Reshaping a minibinder against a helix-turn-helix transcriptional regulator

The starting design is a 79-residue minibinder of three helices, set against the C-terminal region of a helix-turn-helix transcriptional regulator from Gammaproteobacteria.

Target sequence: MSLNRGRRIRKAMGQRHINKHYALAAAMGVSESAVSRWCQGGPMTLANVITLCEYLDVSADWLLLGRGGMEQHRQPTPWPAELPFPDLCDRARAHLMRVLQDPASGY

Starting binder: PPPGGWSEEELEGLRRELRRNLRRVLRAYGLPVDRERERLVVERAVEFLSEVSRRSARRLVPVLTATLEEYVRERKAAA

Predicted starting complex, target first:
């Protein structure tokens, strides 16, 4: 039983504007009662987890483990270590200054 | 697809936000919008932002806007 997984399923459905369990059930080829049980943290087969993530377009890491964001799978794999944010700020400022100081793009 | 897996919808949203911010700063300092220079500046900024995480990119938009404002202020002071 995973109440947190059930809560995330309900959140994902809401975000995709699927307000009725029967609509999701029909799309997935399962009973409405199965969807209701999943939303309450009931067990799911691996096949149903995969189909649910594909249909709702959500990250499996987020759905199953609560790790990352709902749409983490859409983002690129992080570089091995992203620079600390202050260093990114310094690089961003330097980059934009170079662009603005270029006669072709400067004001 | 662009490096880093950004969708075209995401990239266009980022361009719109940066364009809006650029125009707002230029208007605040009485400078005209030059469409070609705007396009180049926005595209160069998007190139940088597309190489970092989406979370960092969103946090960097105000940093880029402040950098532009600083640049415009310095050019106006030098004139």
């Amino acid at each position: 039983m995973s109440l947190n997984r059930g809560r995330r399923i309900r959140k994902a459905m809401g975000q995709r504007h699927i307000n009725k369990h029967y609509a999701l059930a029909a799309a997935m080829g399962v009973s409405e009662s199965a969807v209701s049980r999943w939303c309450q943290g009931g067990p799911m087969t691996l096949a149903n987890v995969i189909t649910l993530c594909e249909y709702l377009d959500v990250s499996a890491d987020w759905l199953l483990l609560g790790r990352g964001g709902m749409e983490q799978h859409r983002q690129p794999t992080p570089w091995p270590a992203e620079l600390p944010f202050p260093d990114l700020c310094d690089r961003a400022r330097a980059h934009l200054m170079r662009v603005l100081q270029d006669p072709a793009s400067g004001y | 697809p662009p490096p880093g897996g950004w969708s075209e919808e995401e990239l266009e949203g980022l361009r719109r936000e940066l364009r809006r911010n650029l125009r707002r700063v230029l208007r605040a300092y009485g400078l005209p919008v030059d469409r070609e220079r705007e396009r180049l500046v926005v595209e160069r900024a998007v190139e940088f932002l597309s190489e970092v995480s989406r979370r960092s990119a969103r946090r960097l938009v105000p940093v880029l806007t402040a950098t532009l404002e600083e640049y415009v202020r310095e050019r106006k002071a030098a004139a």

On binder helix 3, Leu60, Val63, Leu64, Thr67, Leu68 and Tyr71 follow a mostly hydrophobic strip from target Phe85 to Leu100. Helix 2 lies alongside, with Phe48 against target Arg91, Ala92 and His95, and Arg37 at the target's tail. Binder Ser53 and Ser56 hydrogen-bond to target Glu82.

All structures and binding outcomes here are computer predictions, not measurements. Each mutant carries replacements in the best binder so far, called the template, and is compared with it.

1. R44K/L64M/A66E. Arg44 touches target His95 and Val99, Leu64 rests on target Ala92 and Leu96, and Ala66 has no lasting contact. The mutant is predicted to strengthen binding and becomes the template. Lys44 and Met64 keep the same partners, while the binder shifts and brings Leu60 onto target Ala92. The fit may be better, but no single replacement can be credited.

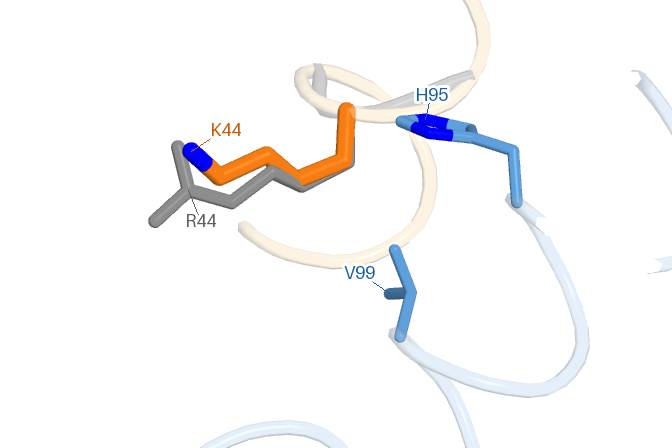
R44K beside target His95 and Val99, with the old side chain gray, the new one orange and target residues blue. Only one of the repeated predictions is pictured each time, with dashes for its possible hydrogen bonds; the text follows the consensus of the predictions, so the two can differ.

2. R37Y/Y71F/R75E. All three original residues hydrogen-bond to the target backbone: Arg37 at Pro103 and Gly106, Tyr71 at Leu100, and Arg75 at Tyr107. Predicted binding is far weaker, and no reliable pose emerges. Removing or repositioning these hydrogen-bond donors may release the target's tail.

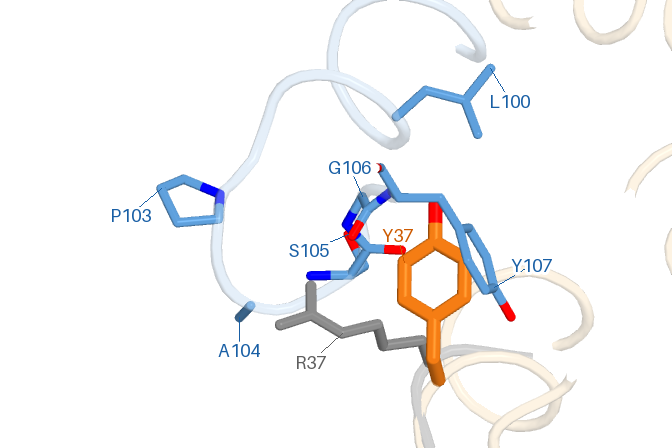
R37Y overlaid on the earlier pose, near target Pro103 to Tyr107.

3. L26Y/R37Q/L40I. Leu26 touches target Tyr107, Leu40 touches target Ser105, and Arg37 bonds to the same tail. This mutant ranks far lower. Its placement is uncertain, so a disturbed fit around the tail is only a plausible reason.

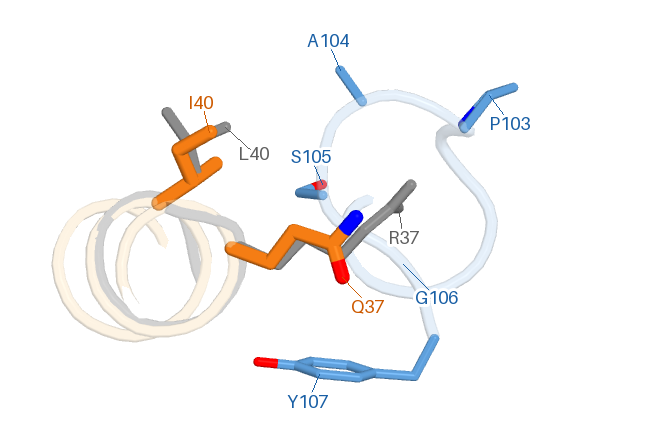
R37Q/L40I overlaid on the earlier pose, with target Pro103 to Tyr107.

4. A45D/T67I. Ala45 grazes target His95, and Thr67 lies against target Leu96. Predicted binding is about unchanged, and the template stays. Asp45 hydrogen-bonds to His95, Ile67 adds target Arg93, and binder Glu70 forms a salt bridge with that arginine. The pose shifts, however, and lost hydrogen bonds from binder Asp34 and Lys44 may offset these additions.

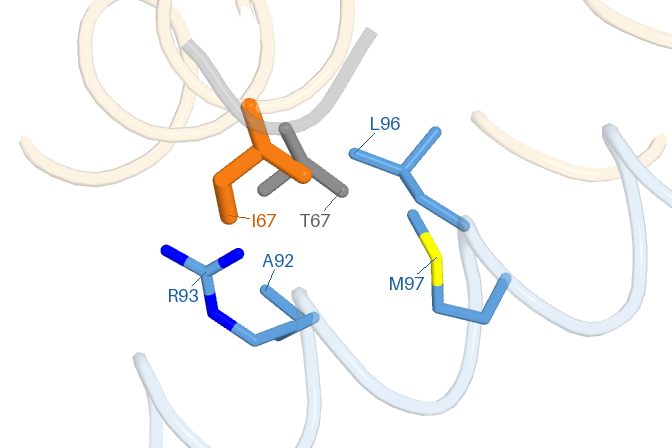
T67I among target Ala92, Arg93, Leu96 and Met97.

5. V52F/R54P. Val52, in the loop before helix 3, touches target Leu88, while Arg54 has no steady partner. The result is a predicted gain, and both replacements are kept. Phe52 stays on Leu88, and Pro54 and binder Trp6 meet target Trp79. Binder Glu17 and Arg58 also reach target Tyr55 and Glu54, respectively. Proline suits the start of a helix and lies well against aromatic rings, which may contribute.

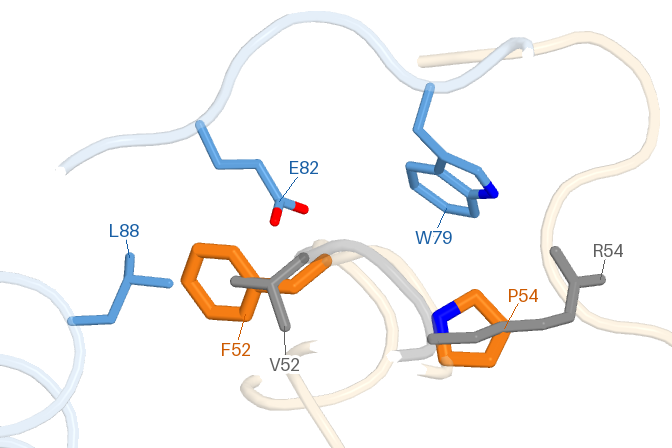
V52F/R54P with target Trp79, Glu82 and Leu88.

6. L60I/T67I. Leu60 nestles among target Phe85, Leu88 and Cys89, and Thr67 touches target Leu96. The pair scores far below the template. Ile60 retains only Leu88, the pose shifts, and binder Glu17 leaves target Tyr55. Ile67 makes the same contacts as in mutant 4, so suspicion falls on position 60, where branching near the backbone probably fits poorly.

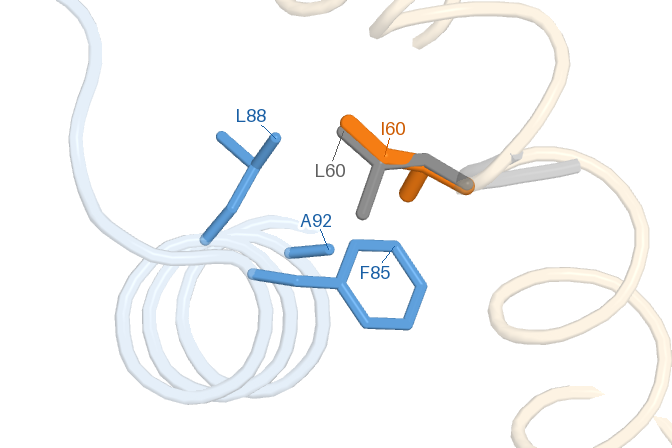
L60I beside target Phe85, Leu88 and Ala92.

7. R58K/L60F/L68Y. Arg58 contacts target Glu54, Leu60 sits in the patch around target Leu88, and Leu68 meets target Leu100. The predicted loss is large, with no dependable pose. Aromatic rings may be too bulky for the two leucine sites.

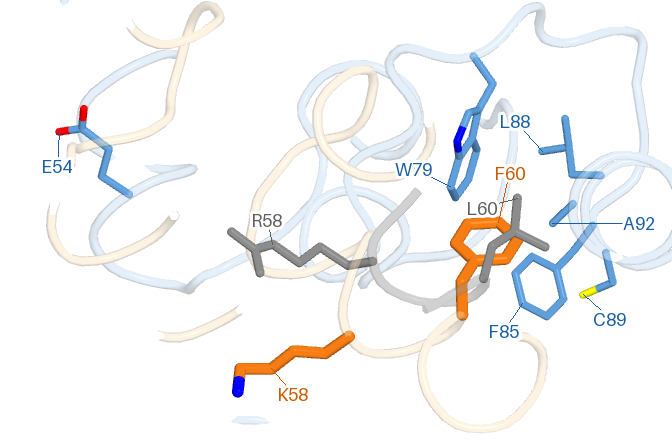
R58K/L60F with target Glu54, Phe85, Leu88 and Cys89.

8. F48V/R73F. Phe48 covers target Arg91, Ala92 and His95, whereas Arg73 only brushes target Tyr22. The mutant ranks far lower and cannot be placed with confidence. Valine probably cannot span the surface that the ring covers, though R73F may also matter.

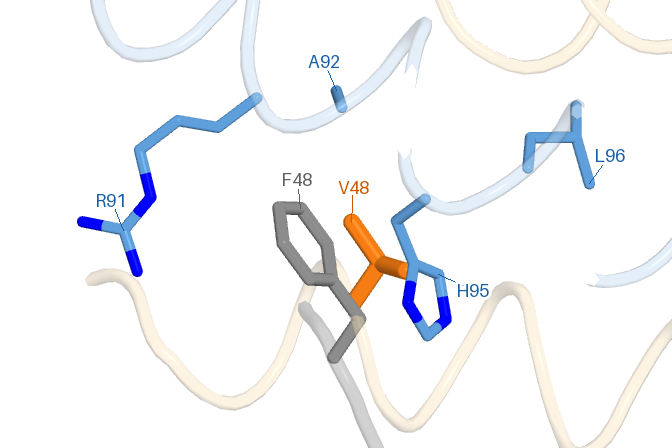
F48V overlaid on the earlier pose, by target Arg91, Ala92 and His95.

9. R20K/N21R. On helix 1, Arg20 skims target Ala27 to Gly29, and Asn21 rests on that same alanine. Predicted binding is much weaker. Neither new residue holds a contact, and binder Glu17 and Arg24 lose their hydrogen bonds to target Tyr55 and Ala26. The effect seems to spread along the helix.

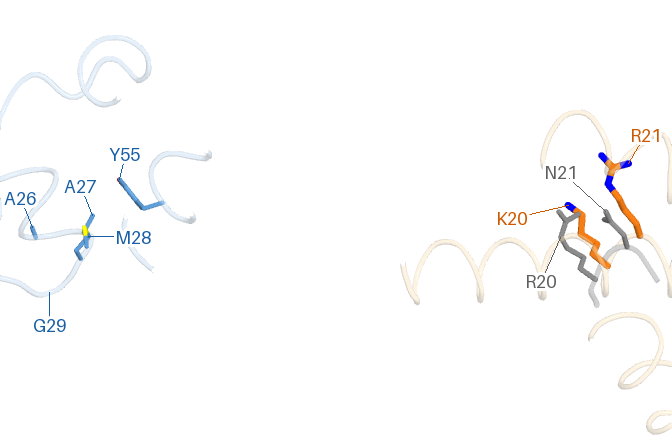
R20K/N21R near target Ala26 to Gly29 and Tyr55.

10. R37Y/L60Q. Arg37 bonds to the backbone of target Gly106, and Leu60 contacts target Phe85, Leu88 and Cys89. This mutant scores far below the template, and its pose is unresolved. A polar amide likely suits the hydrophobic patch poorly, but R37Y, also present in mutant 2, could share the responsibility.

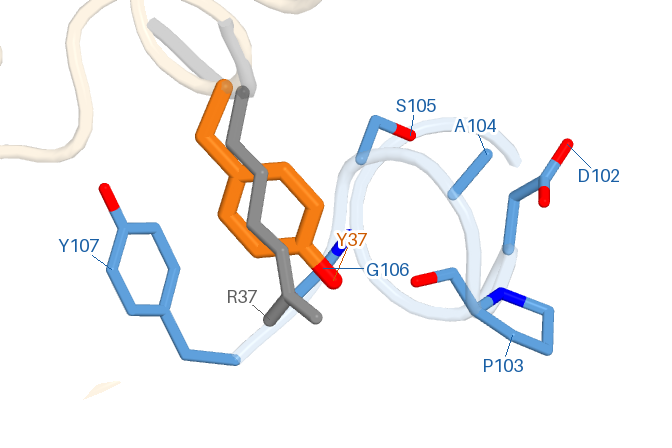
R37Y overlaid on the earlier pose, alongside target Asp102 to Tyr107.

11. R24M/R37N. The two arginines hydrogen-bond to the target backbone, Arg24 at Ala26 and Arg37 at Gly106. Replacing them is predicted to weaken binding greatly. Asn37 bonds to the backbone of target Ser105 instead, but Met24 finds no stable partner, and the shifted binder loses contacts from Glu17 and Asn21. Loosening of helix 1 may explain much of the loss.

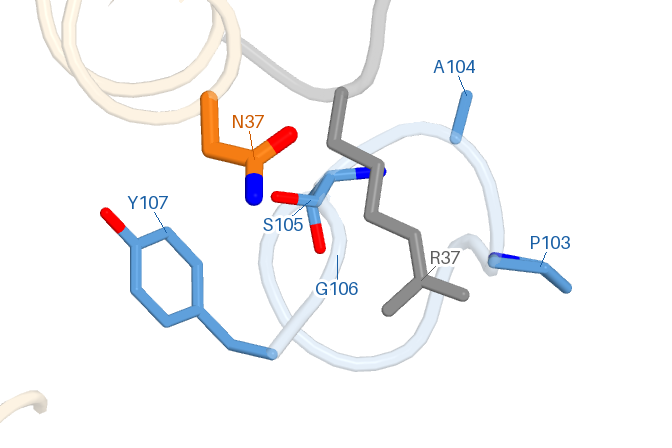
R37N beside target Pro103 to Tyr107.

12. R37M/F48Y/R58L. Arg37 holds the target's tail, Phe48 lies over target Ala92 and its neighbours, and Arg58 touches target Glu54. The mutant ranks much lower, with no trustworthy pose to interpret. Two charged donors disappear and a hydroxyl enters a packed site, and any of these changes could be costly.

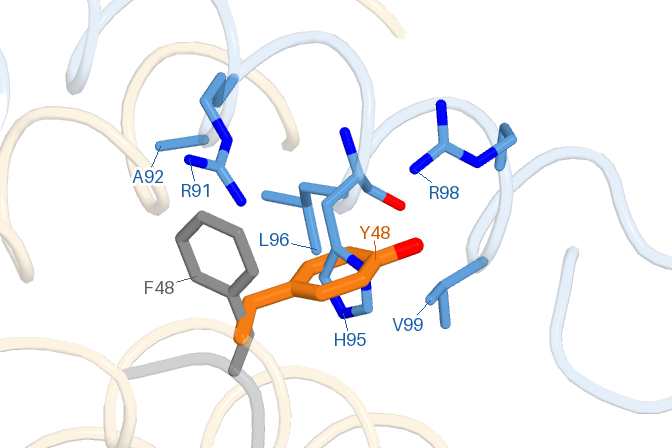
F48Y overlaid on the earlier pose, with target Arg91, Ala92 and His95.

13. S53L/Y71L. Ser53 touches target Trp79 and hydrogen-bonds to target Glu82. Tyr71 lies on target Met97 and Leu100 and bonds to the target backbone. A large predicted loss follows, and the binder's position is uncertain. Leucine's side chain cannot hydrogen-bond, so anchors at both ends of helix 3 may suffer.

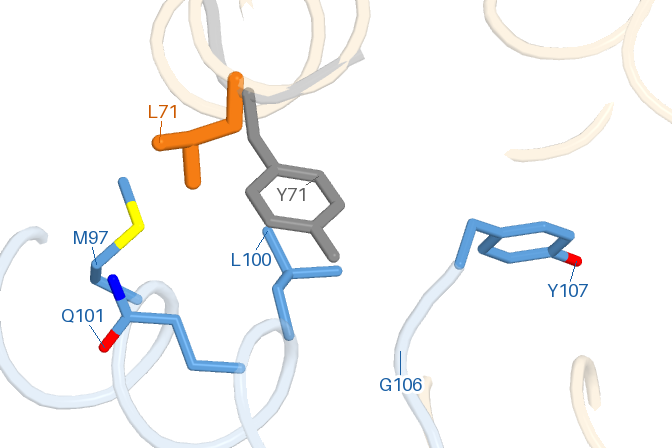
Y71L overlaid on the earlier pose, near target Met97, Leu100 and Tyr107.

14. E17F/R59E/R75T. Glu17 bonds to target Tyr55, and Arg75 to the backbone of target Tyr107. Arg59 touches target Asp57 and Phe85, close to the target's like-charged Arg16 and Arg74. Predicted binding is far weaker. Phe17 loses Tyr55, Thr75 hardly reaches Tyr107, and Glu59 keeps only Phe85. Any relief of repulsion is apparently outweighed, and Glu59 may itself be repelled by Asp57.

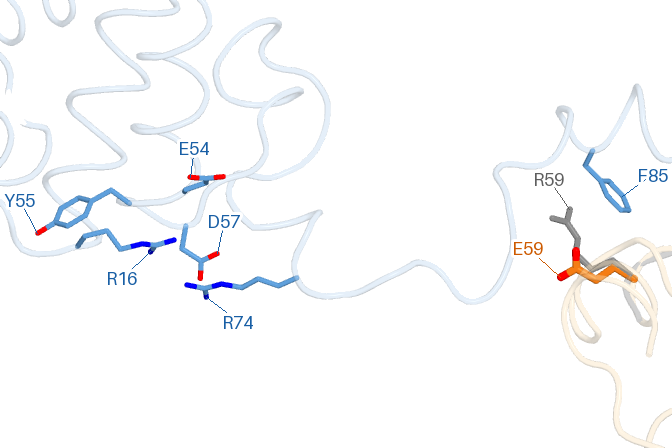
R59E among target Arg16, Asp57, Arg74 and Phe85.

15. R24Y/T67I. Arg24 contacts target Ala26 and Gly29, and Thr67 touches target Leu96. The mutant ranks higher and becomes the template. Tyr24 lies against target Tyr22 and Ala26 and bonds to the backbone of target Val30, while Ile67 again adds target Arg93. Binder Arg20 and Ala28 also gain contacts. Since neither earlier mutant with T67I gives a gain, the tyrosine, which both packs and hydrogen-bonds, is the likelier contributor, though it is not tested alone.

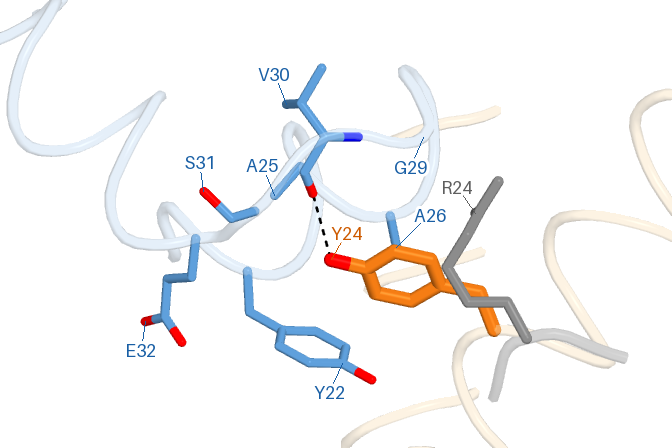
R24Y with target Tyr22, Ala26, Gly29 and Val30.

16. R20N/P62A. Arg20 bonds to the backbone of target Ala26 and Ala27, and Pro62 fits among target Ile18, Ala27 and Tyr55. The predicted loss is large. Neither replacement keeps a steady contact, and binder Glu17 and Tyr24 lose target Tyr55 and Tyr22, respectively. The smaller side chains probably fall short of this surface.

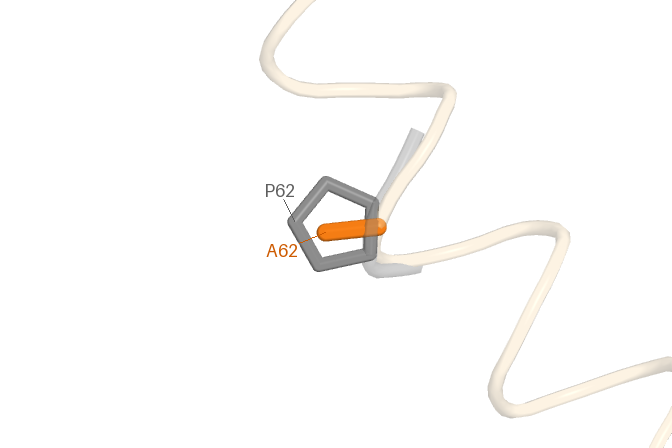
P62A, with no target residue near enough to be drawn.

17. F52M/R58H/P62M. Phe52 touches target Leu88, Arg58 lies along target Glu54 and Tyr55, and Pro62 shares that tyrosine. The mutant scores far below the template. Met52 keeps Leu88, but His58 and Met62 make no lasting contact. With both alanine and methionine losing contact at position 62, proline's compact ring may matter more than size alone.

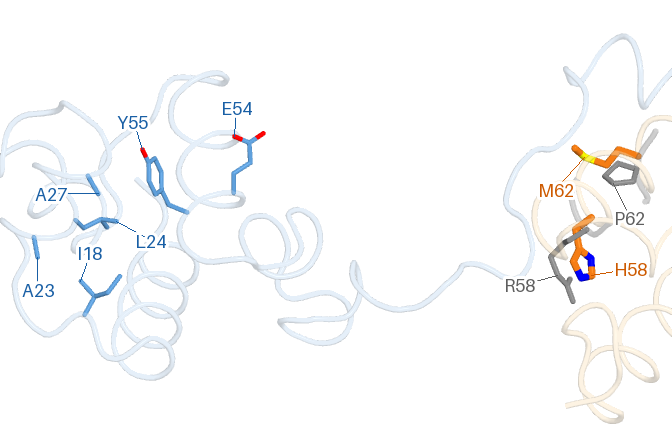
R58H/P62M near target Ile18, Ala27, Glu54 and Tyr55.

18. A28I/I67W. Ala28 meets target Tyr22, and Ile67 rests on target Arg93 and Leu96. These replacements are predicted to weaken binding sharply. Trp67 adds target Cys89 and Ala92, yet Ile28 leaves Tyr22 and binder Tyr24 loses its bond to target Val30. Extra bulk may gain local contact at the expense of the wider fit.

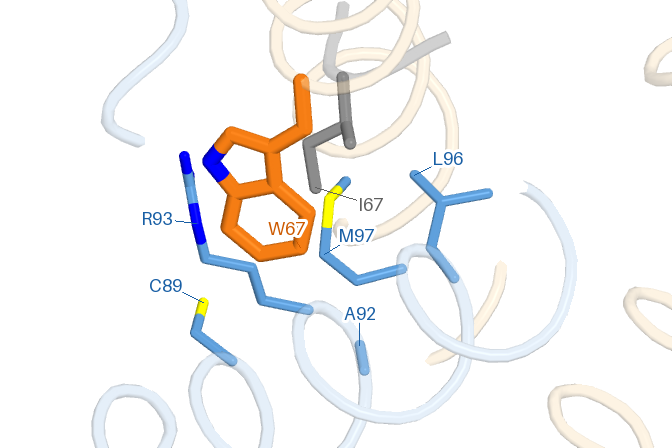
I67W among target Cys89, Ala92, Arg93 and Leu96.

19. N21E/F48Y/E66L. Asn21 lightly touches target Ala26 and Ala27, and Phe48 covers the site around target Ala92. Glu66 now hydrogen-bonds to target Asn19 and lies against target Lys20 and Ala23. The mutant ranks far lower and has no reliable pose. Leucine cannot reproduce Glu66's polar bonds, and F48Y, shared with mutant 12, may contribute too.

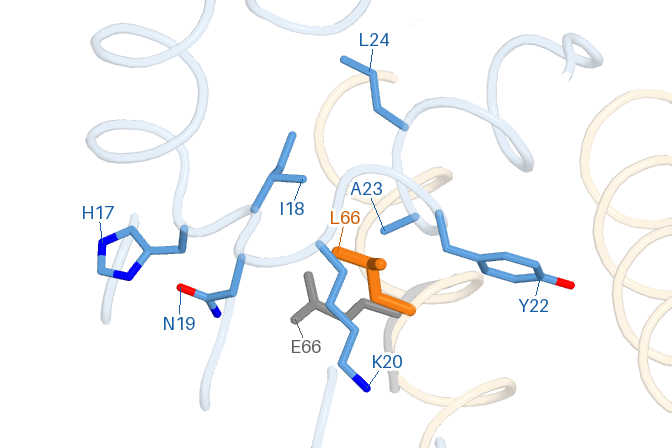
E66L overlaid on the earlier pose, by target Asn19, Lys20 and Ala23.

The best design overall is mutant 15, which carries R24Y/R44K/V52F/R54P/L64M/A66E/T67I. Its predicted binding is far stronger than that of the starting design, and its interface is modelled with confidence.

Final binder: PPPGGWSEEELEGLRRELRRNLRYVLRAYGLPVDRERERLVVEKAVEFLSEFSPRSARRLVPVMTEILEEYVRERKAAA

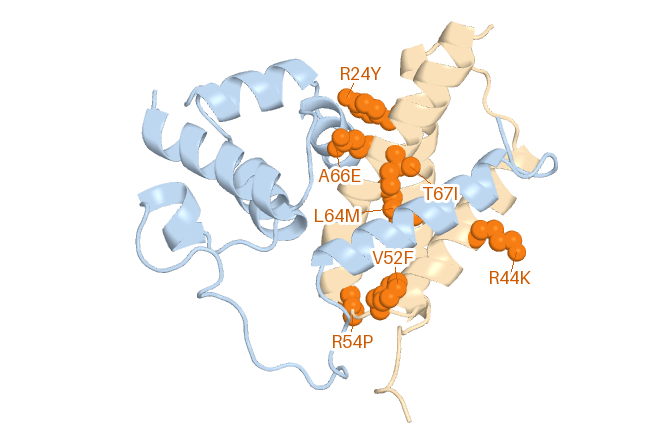
The whole final complex, with the target pale blue, the binder pale orange and side chains that differ from the start as orange spheres.

The predictions favor a binder that covers the target's hydrophobic strip from Phe85 to Leu100 and also reaches the surface around target Tyr22, Ala27 and Tyr55. Because replacements always come in groups, preferences at single positions are inferences. Along the strip, the favored binder has phenylalanine at 48, leucines at 60 and 68, and medium-sized nonpolar residues at 64 and 67. At one end, binder Arg37 and Tyr71 donate hydrogen bonds to the target backbone. At the other, the small polar Ser53 and Ser56 meet target Glu82, and Pro54 lies on target Trp79.

On the second surface, the predictions favor tyrosine at binder position 24, a small residue at 28 and proline at 62, supported by the long polar side chains of binder Glu17, Arg20, Arg58 and Glu66. They argue against changing the shape or polarity of Leu60, shrinking or hydroxylating Phe48, crowding helix 3 with more large aromatic rings, and removing the hydrogen-bonding side chains around the hydrophobic contacts.